Student: The target is a DUF3168 domain-containing protein from Betaproteobacteria.

Target sequence: MAASVFELIMARVHAVLLAGSTAAGTHVFRGRDDAFGDDELDAINVRRADSGGDVLTSNGERHQLAFTLTCMAAGDDWETAVDALHMQAHALLLADAVIAAKGKGLRLLSTDLQNDSADRVRGRLTARYQIQILVRPGDFSVAT

Starting minibinder: SILEEQLAEGPQDFALAWLFLDEAEEEGIPPSSLPPRAAEQLRAIVRSPDRREGRKVIKRRAREYLRAS

Predicted complex (target, then binder):
């Protein structure tokens, strides 16, 4: 069974961040639900969010794929660390020609900072992205 | 497959290699079935001097794949 264009893009996002040079090193995950140990930080978790269907064009349907990057770090300076990690990840995604070819403009929609513990020694930055994808009507396995 | 064609015809791309290796594991694609240029690209990735941690993982996986028969 062929993967949808949404899944193909999500897989590419994960692979680009893994192959890139970020403070997360090899700690780049797809849809991880389990808690992260200190030995796994810094880390990035990539998760597909909502997709929206939509405006038909003469060449296909336009859909919007949303996804999040959750950048995680520990230590008193975790806010600075996750900001830097997100900047590194953001640059890698914007530079990737394959993501650019598959979609219409990758957009950073929002960021959210959150402590993970009462003692403020661990936290995360969740960045929400959106990318527009053209697909043939009813065929989500092929981008146009 | 499309990934095999992209691997054979495109520039060196570690992310593409990772995605191909996922497909190969899932679909059971043997190294002997690859177009010569795709196999050559994977060998070039294995030989790459790049020291980035994620790329070292990708190189190791590619090496293991090419040694399987």

Every structure and binding outcome here is computed rather than measured. What happens in the first step, I58Y in the binder's fourth helix?

Tutor: Predicted binding is far weaker. The binder's Ile58 rests against target Leu18 and Ala19, whereas the tyrosine variant cannot be placed reliably on the target. A large ring with a polar hydroxyl probably fits this nonpolar patch poorly. The starting design remains the parent sequence, the best so far and the basis for the next swap.

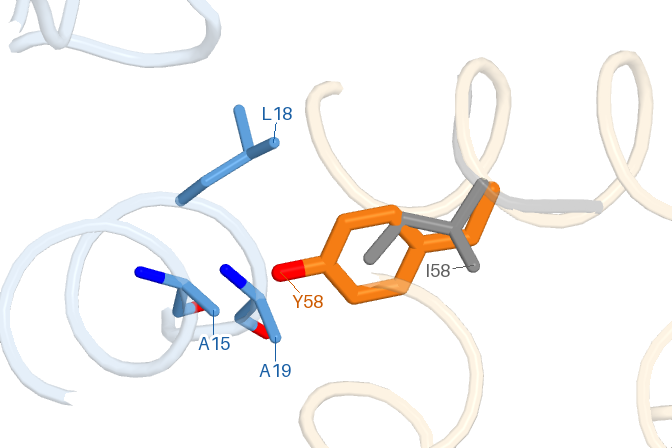
I58Y overlaid on the parent's pose, with the old side chain gray, the new one orange, and target Ala15, Leu18 and Ala19 blue. The close-ups each come from a single predicted structure, whose polar contacts are dashed; some don't hold up in repeat predictions, and the text doesn't count them.

Student: What about a smaller residue there, with I58T?

Tutor: The modelled interface deteriorates sharply, leaving no dependable pose. Threonine branches like isoleucine, but it is shorter and partly polar, so it likely offers too little hydrophobic surface to target Leu18 and Ala19.

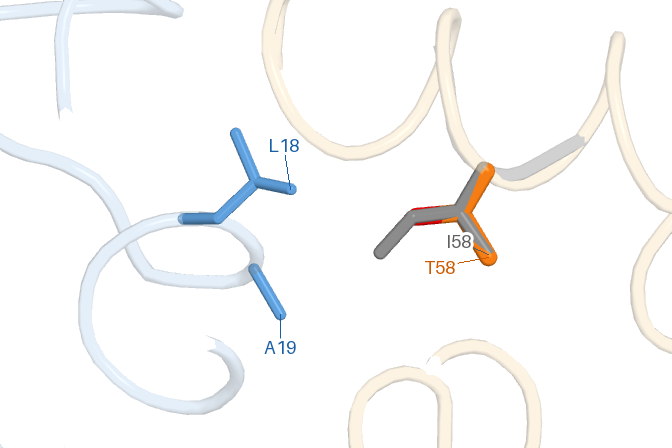
I58T overlaid on the parent's pose beside target Leu18 and Ala19.

Student: How does L16K in the second helix fare?

Tutor: It makes predicted binding much weaker. Binder Leu16 only grazes target Arg12, yet with lysine the binder's placement becomes uncertain. A positive charge near that arginine may be unfavorable, or leucine may help support the binder's own helix.

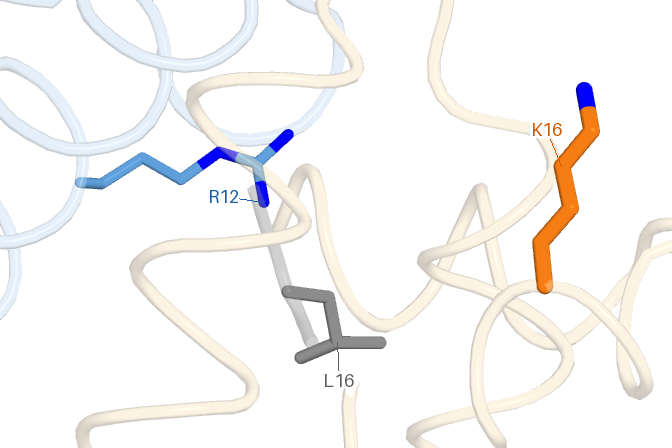
L16K superimposed on the parent's pose near target Arg12.

Student: And D13F, in the loop before that helix?

Tutor: Here too, predicted binding is far weaker. Binder Asp13 forms a salt bridge with target Arg12, pairing opposite charges. Phenylalanine has no charge to offer, which plausibly explains why the variant finds no convincing position on the target.

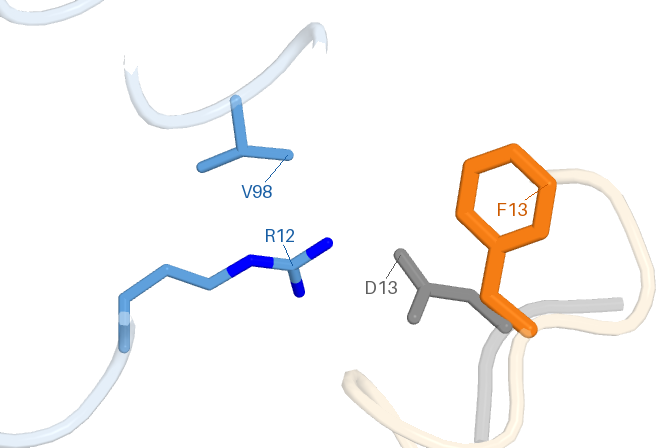
D13F on the parent's pose, with target Arg12 and Val98.

Student: What does W18R do in the second helix?

Tutor: The modelled interface deteriorates badly. Binder Trp18 lays its broad ring against target Ala15 and Leu18, while the arginine variant has no trustworthy pose. A flexible, charged side chain is probably a poor cover for those nonpolar residues.

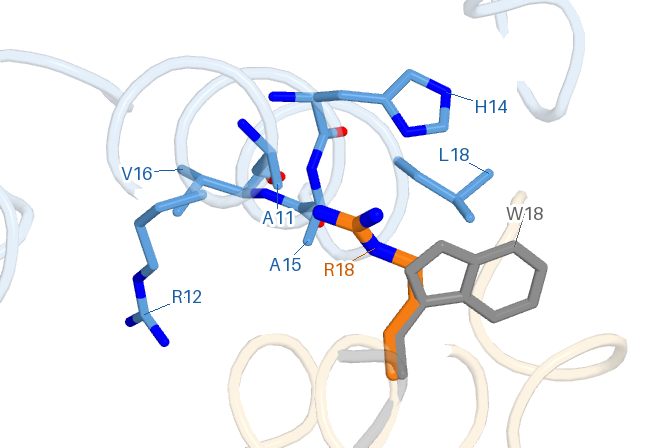
W18R on the parent's pose, with target residues including His14, Ala15 and Leu18.

Student: Back in the loop, what comes of D13A?

Tutor: Much weaker predicted binding, with the binder's position unresolved. Alanine cannot make the salt bridge to target Arg12 either. Since a small replacement fails as a large one does, the missing carboxylate is a likelier cause than crowding.

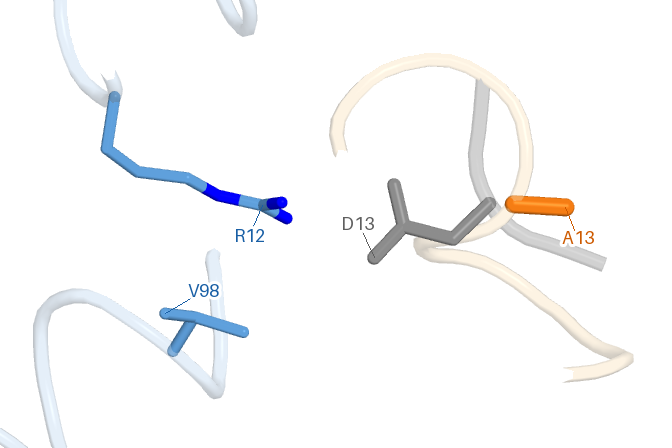
D13A overlaid on the parent's pose near target Arg12 and Val98.

Student: The next step is E53I, in the fourth helix. How does it turn out?

Tutor: Predicted binding is stronger. Binder Glu53 only brushes Gly25 and Thr26 in a target loop. Ile53 packs against both, and its backbone makes a hydrogen bond to target Ser21. The neighboring binder Gly54 also gains a backbone hydrogen bond to Ser21. The branched, nonpolar side chain seems to seat this end of the helix more snugly against the loop. E53I joins the parent sequence.

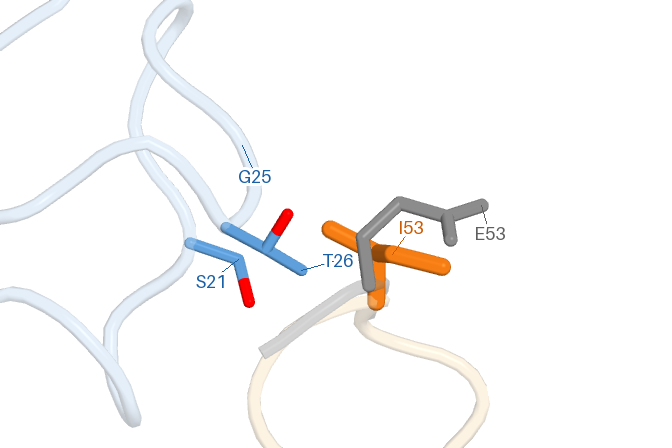
E53I with target Ser21, Gly25 and Thr26.

Student: With that in place, what does L19I do in the second helix?

Tutor: The modelled interface improves. Binder Ile19 touches target Ala11, Arg12 and Ala15, just as leucine does, so the contacts alone do not explain the gain. Branching closer to the backbone may give a better fit to the same surface. The parent sequence now carries both E53I and L19I.

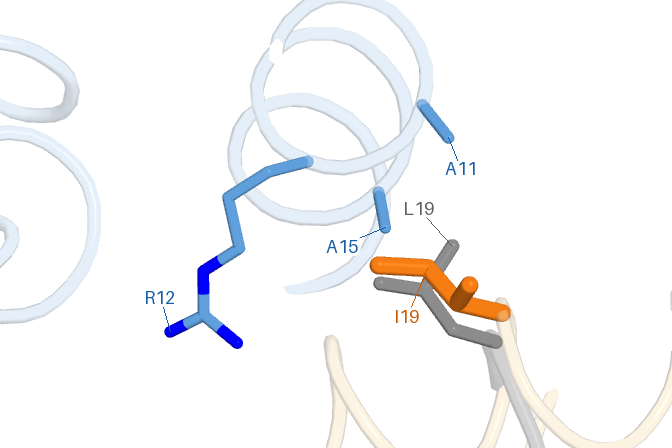
L19I beside target Ala11, Arg12 and Ala15.

Student: What if the new Ile53 becomes threonine, I53T?

Tutor: Predicted binding becomes far weaker. With no reliable pose, neither the packing against target Gly25 and Thr26 nor the backbone bond to Ser21 can be counted on. Threonine keeps the branch, which suggests that isoleucine's extra length and nonpolar character matter.

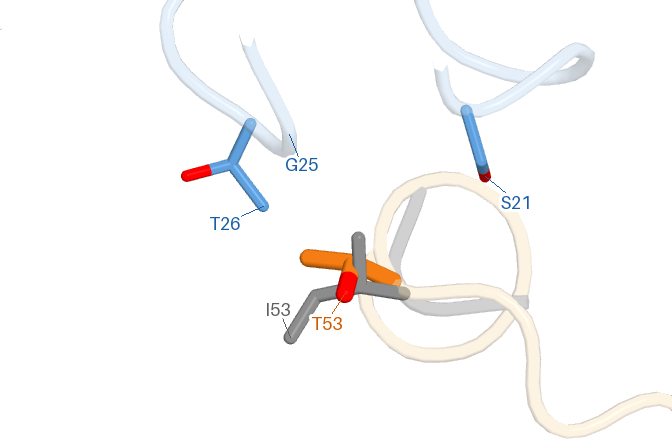
I53T on the parent's pose, with target Ser21, Gly25 and Thr26.

Student: And I19A, at the other changed position?

Tutor: That swap makes the modelled interface deteriorate severely, and the docking becomes uncertain. Binder Ile19 spans target Ala11, Arg12 and Ala15. Alanine's methyl group probably falls short of them and leaves a gap.

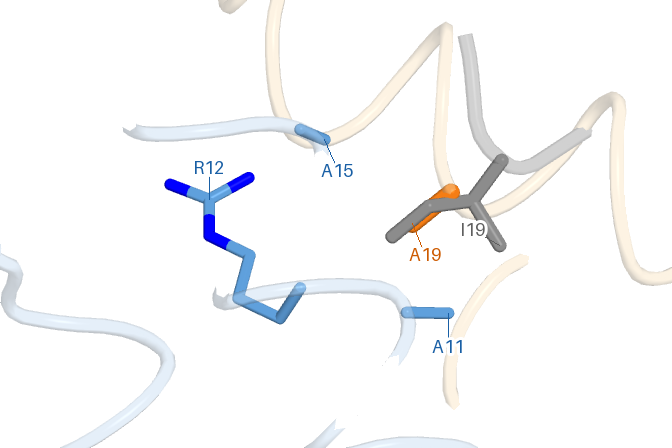
I19A with target Ala11, Arg12 and Ala15.

Student: How does an aromatic ring do in the fourth helix, with I53F?

Tutor: Predicted binding is much weaker. Binder Ile53 fits against target Gly25 and Thr26, but phenylalanine yields no credible arrangement. Being hydrophobic is apparently not enough, and the ring may be too bulky to let the backbone approach target Ser21.

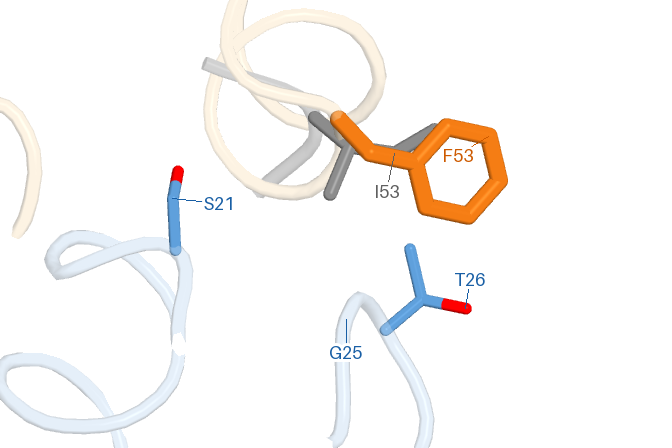
I53F beside target Ser21, Gly25 and Thr26.

Student: What about A15I, in the binder's second helix?

Tutor: The modelled interface deteriorates greatly. In the parent sequence, binder Ala15 nestles against the target's Arg12, Ala15 and Val16. The isoleucine variant cannot be docked with confidence, perhaps because these helices meet too closely to admit more than a methyl group.

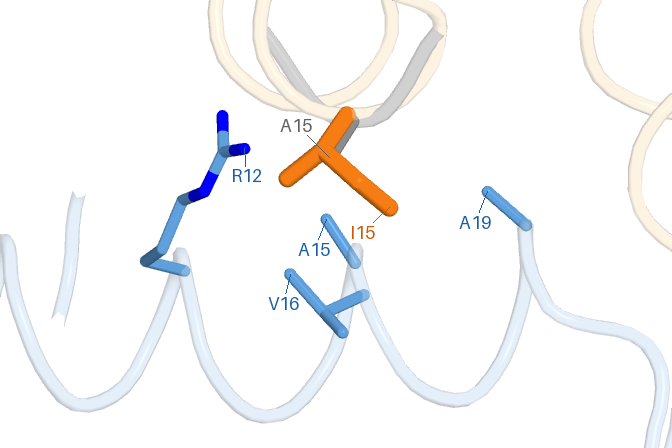
A15I on the parent's pose, with target Arg12, Ala15, Val16 and Ala19.

Student: Next door, what is the effect of L16Q?

Tutor: Far weaker predicted binding, and no settled pose. Glutamine is neutral, so repulsion from target Arg12 cannot explain both this result and the one for lysine. The faint contact made by binder Leu16 explains little. Both replacements are polar, so leucine's hydrophobic character may help hold the binder in shape.

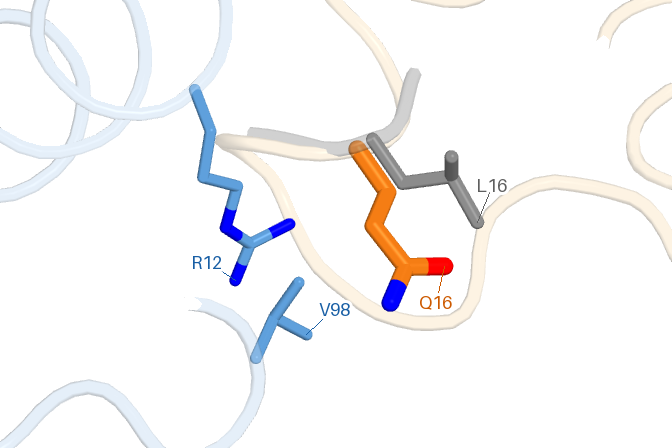
L16Q superimposed on the parent's pose near target Arg12 and Val98.

Student: What does a small polar residue do in the loop, with D13S?

Tutor: Predicted binding is again much weaker, with the binder's placement in doubt. Serine can form hydrogen bonds, but it cannot reproduce the charge pairing between binder Asp13 and target Arg12. Phenylalanine, alanine and serine all point to a need for that negative charge.

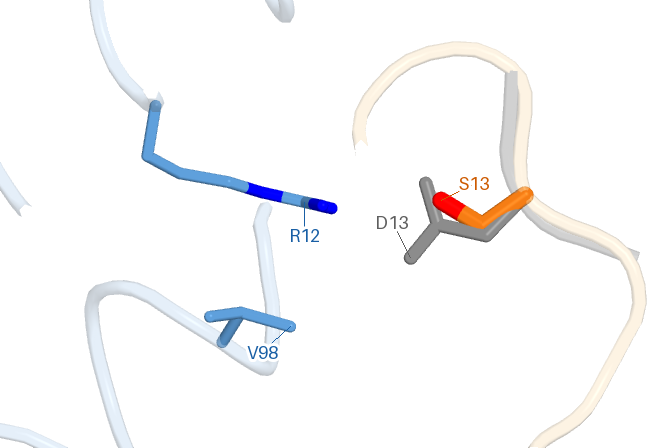
D13S on the parent's pose, with target Arg12 and Val98.

Student: How does I58M fare in the fourth helix?

Tutor: The modelled interface deteriorates steeply. Methionine is nonpolar, yet no dependable contact replaces the packing of binder Ile58 against target Leu18 and Ala19. Taken with tyrosine and threonine, this suggests that the site favors a side chain that is at once compact, branched and hydrophobic.

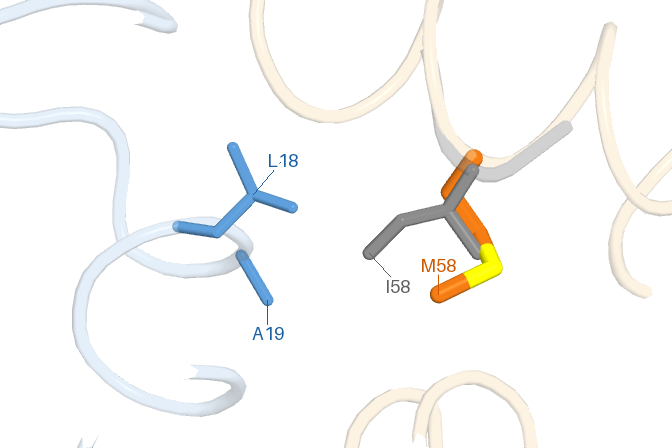
I58M overlaid on the parent's pose beside target Leu18 and Ala19.

Student: And R55Y, about a turn earlier in that helix?

Tutor: Predicted binding is far weaker, although this variant keeps an interpretable pose. Binder Arg55 lies against target Ala19 and forms a hydrogen bond to its backbone. Tyr55 retains the packing but loses the bond, and binder Ile58 also loses contact with target Leu18. Arginine's long reach may tether the helix where Ile58 can pack fully.

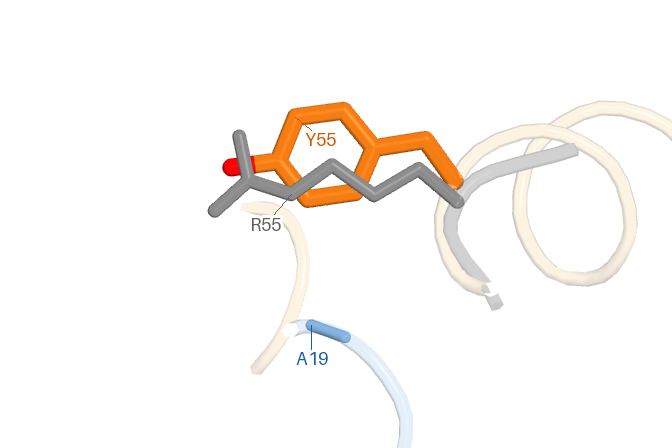
R55Y beside target Ala19.

Student: What happens with R52H, in the loop leading into that helix?

Tutor: There is a large deterioration in the modelled interface. Binder Arg52 leans on target Ser21, whereas the histidine variant has no clear bound position. The shorter, stiffer side chain may fail to reach Ser21 or may reshape the loop, but the contacts do not settle which.

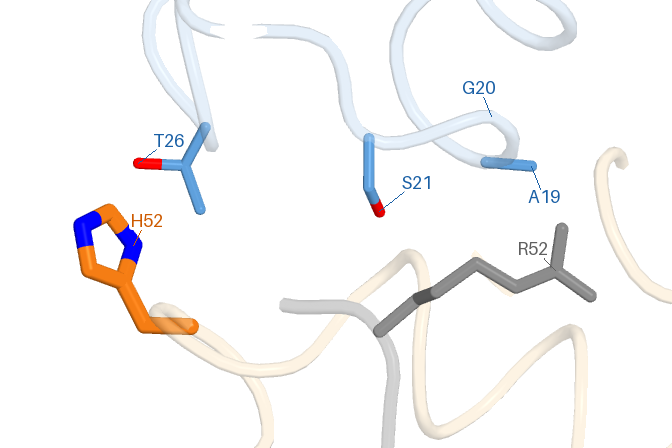
R52H on the parent's pose, with target Ala19, Gly20, Ser21 and Thr26.

Student: What does adding a side chain do, with G54L?

Tutor: It leaves predicted binding much weaker and the pose unreliable. Binder Gly54, near the start of the fourth helix, bonds to target Ser21 through its backbone. Glycine allows a very close approach and unusual backbone angles, and leucine could interfere with either.

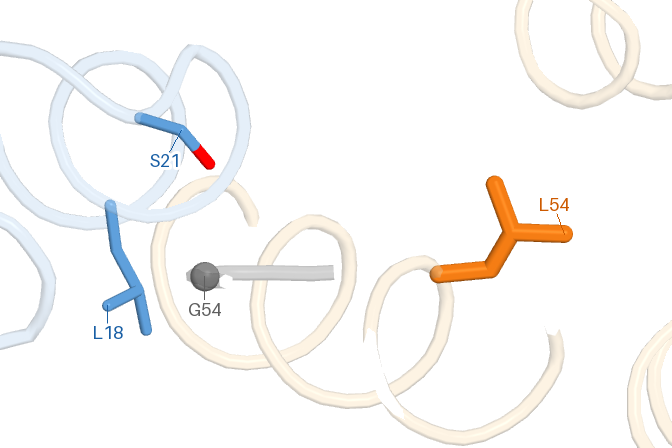
G54L superimposed on the parent's pose near target Leu18 and Ser21.

Student: And A15L, back in the binder's second helix?

Tutor: The modelled interface deteriorates heavily, with no convincing fit to replace alanine's contacts with target Arg12, Ala15 and Val16. Leucine suits helices better than isoleucine does, yet both fare poorly, so excess bulk is the likely shared problem.

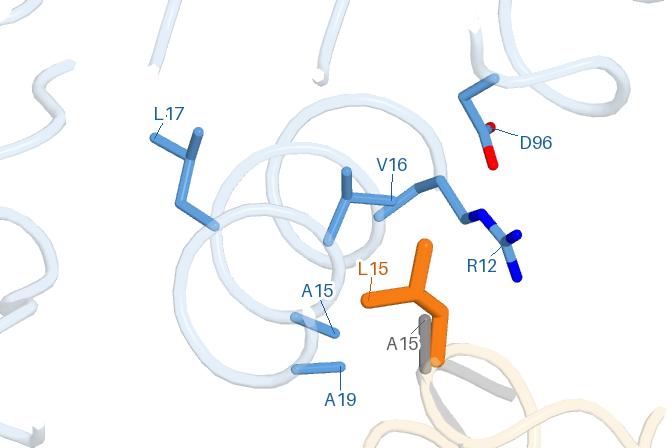
A15L on the parent's pose, with target residues including Arg12, Ala15 and Val16.

Student: Which design comes out best overall?

Tutor: The one carrying E53I and L19I. Its predicted binding is far stronger than that of the starting design, and its interface is modelled with confidence.

Final sequence: SILEEQLAEGPQDFALAWIFLDEAEEEGIPPSSLPPRAAEQLRAIVRSPDRRIGRKVIKRRAREYLRAS

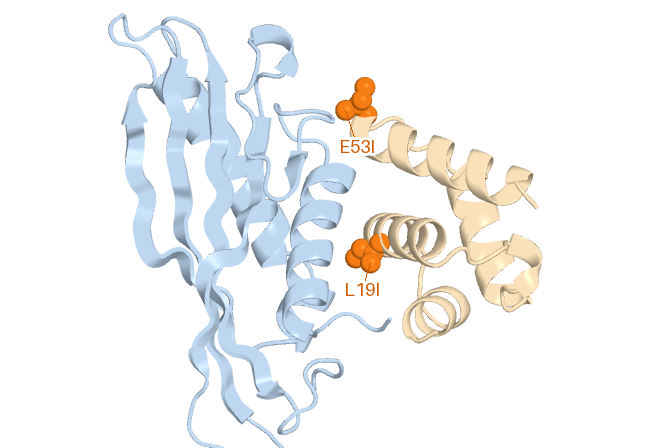
The whole final complex, with the target pale blue, the binder pale orange, and the changed binder side chains Ile19 and Ile53 as orange spheres.

Student: So what does this target want from a binder?

Tutor: The predictions favor closely fitted nonpolar packing along the target helix from Ala11 to Ala19. On the binder, that means a small Ala15, a broad aromatic Trp18, and isoleucines at positions 19 and 58. At the adjoining target loop, binder Ile53 covers Gly25 and Thr26, and binder Val57 also meets Thr26, though no swap tests it.

Polar contacts frame that packing. The predictions favor a negative charge at binder position 13 for target Arg12, and binder Arg55 for the backbone of target Ala19. Target Ser21 takes hydrogen bonds from the backbone of binder Ile53 and Gly54, with Arg52 alongside. Binder Leu16 is worth keeping despite its slight contact.

The changes to avoid, by these predictions, are extra bulk at binder positions 15 and 54, aromatic rings at 53, 55 and 58, a trimmed side chain at 19, polar replacements at 16, 18, 53 and 58, and loss of the charge at 13.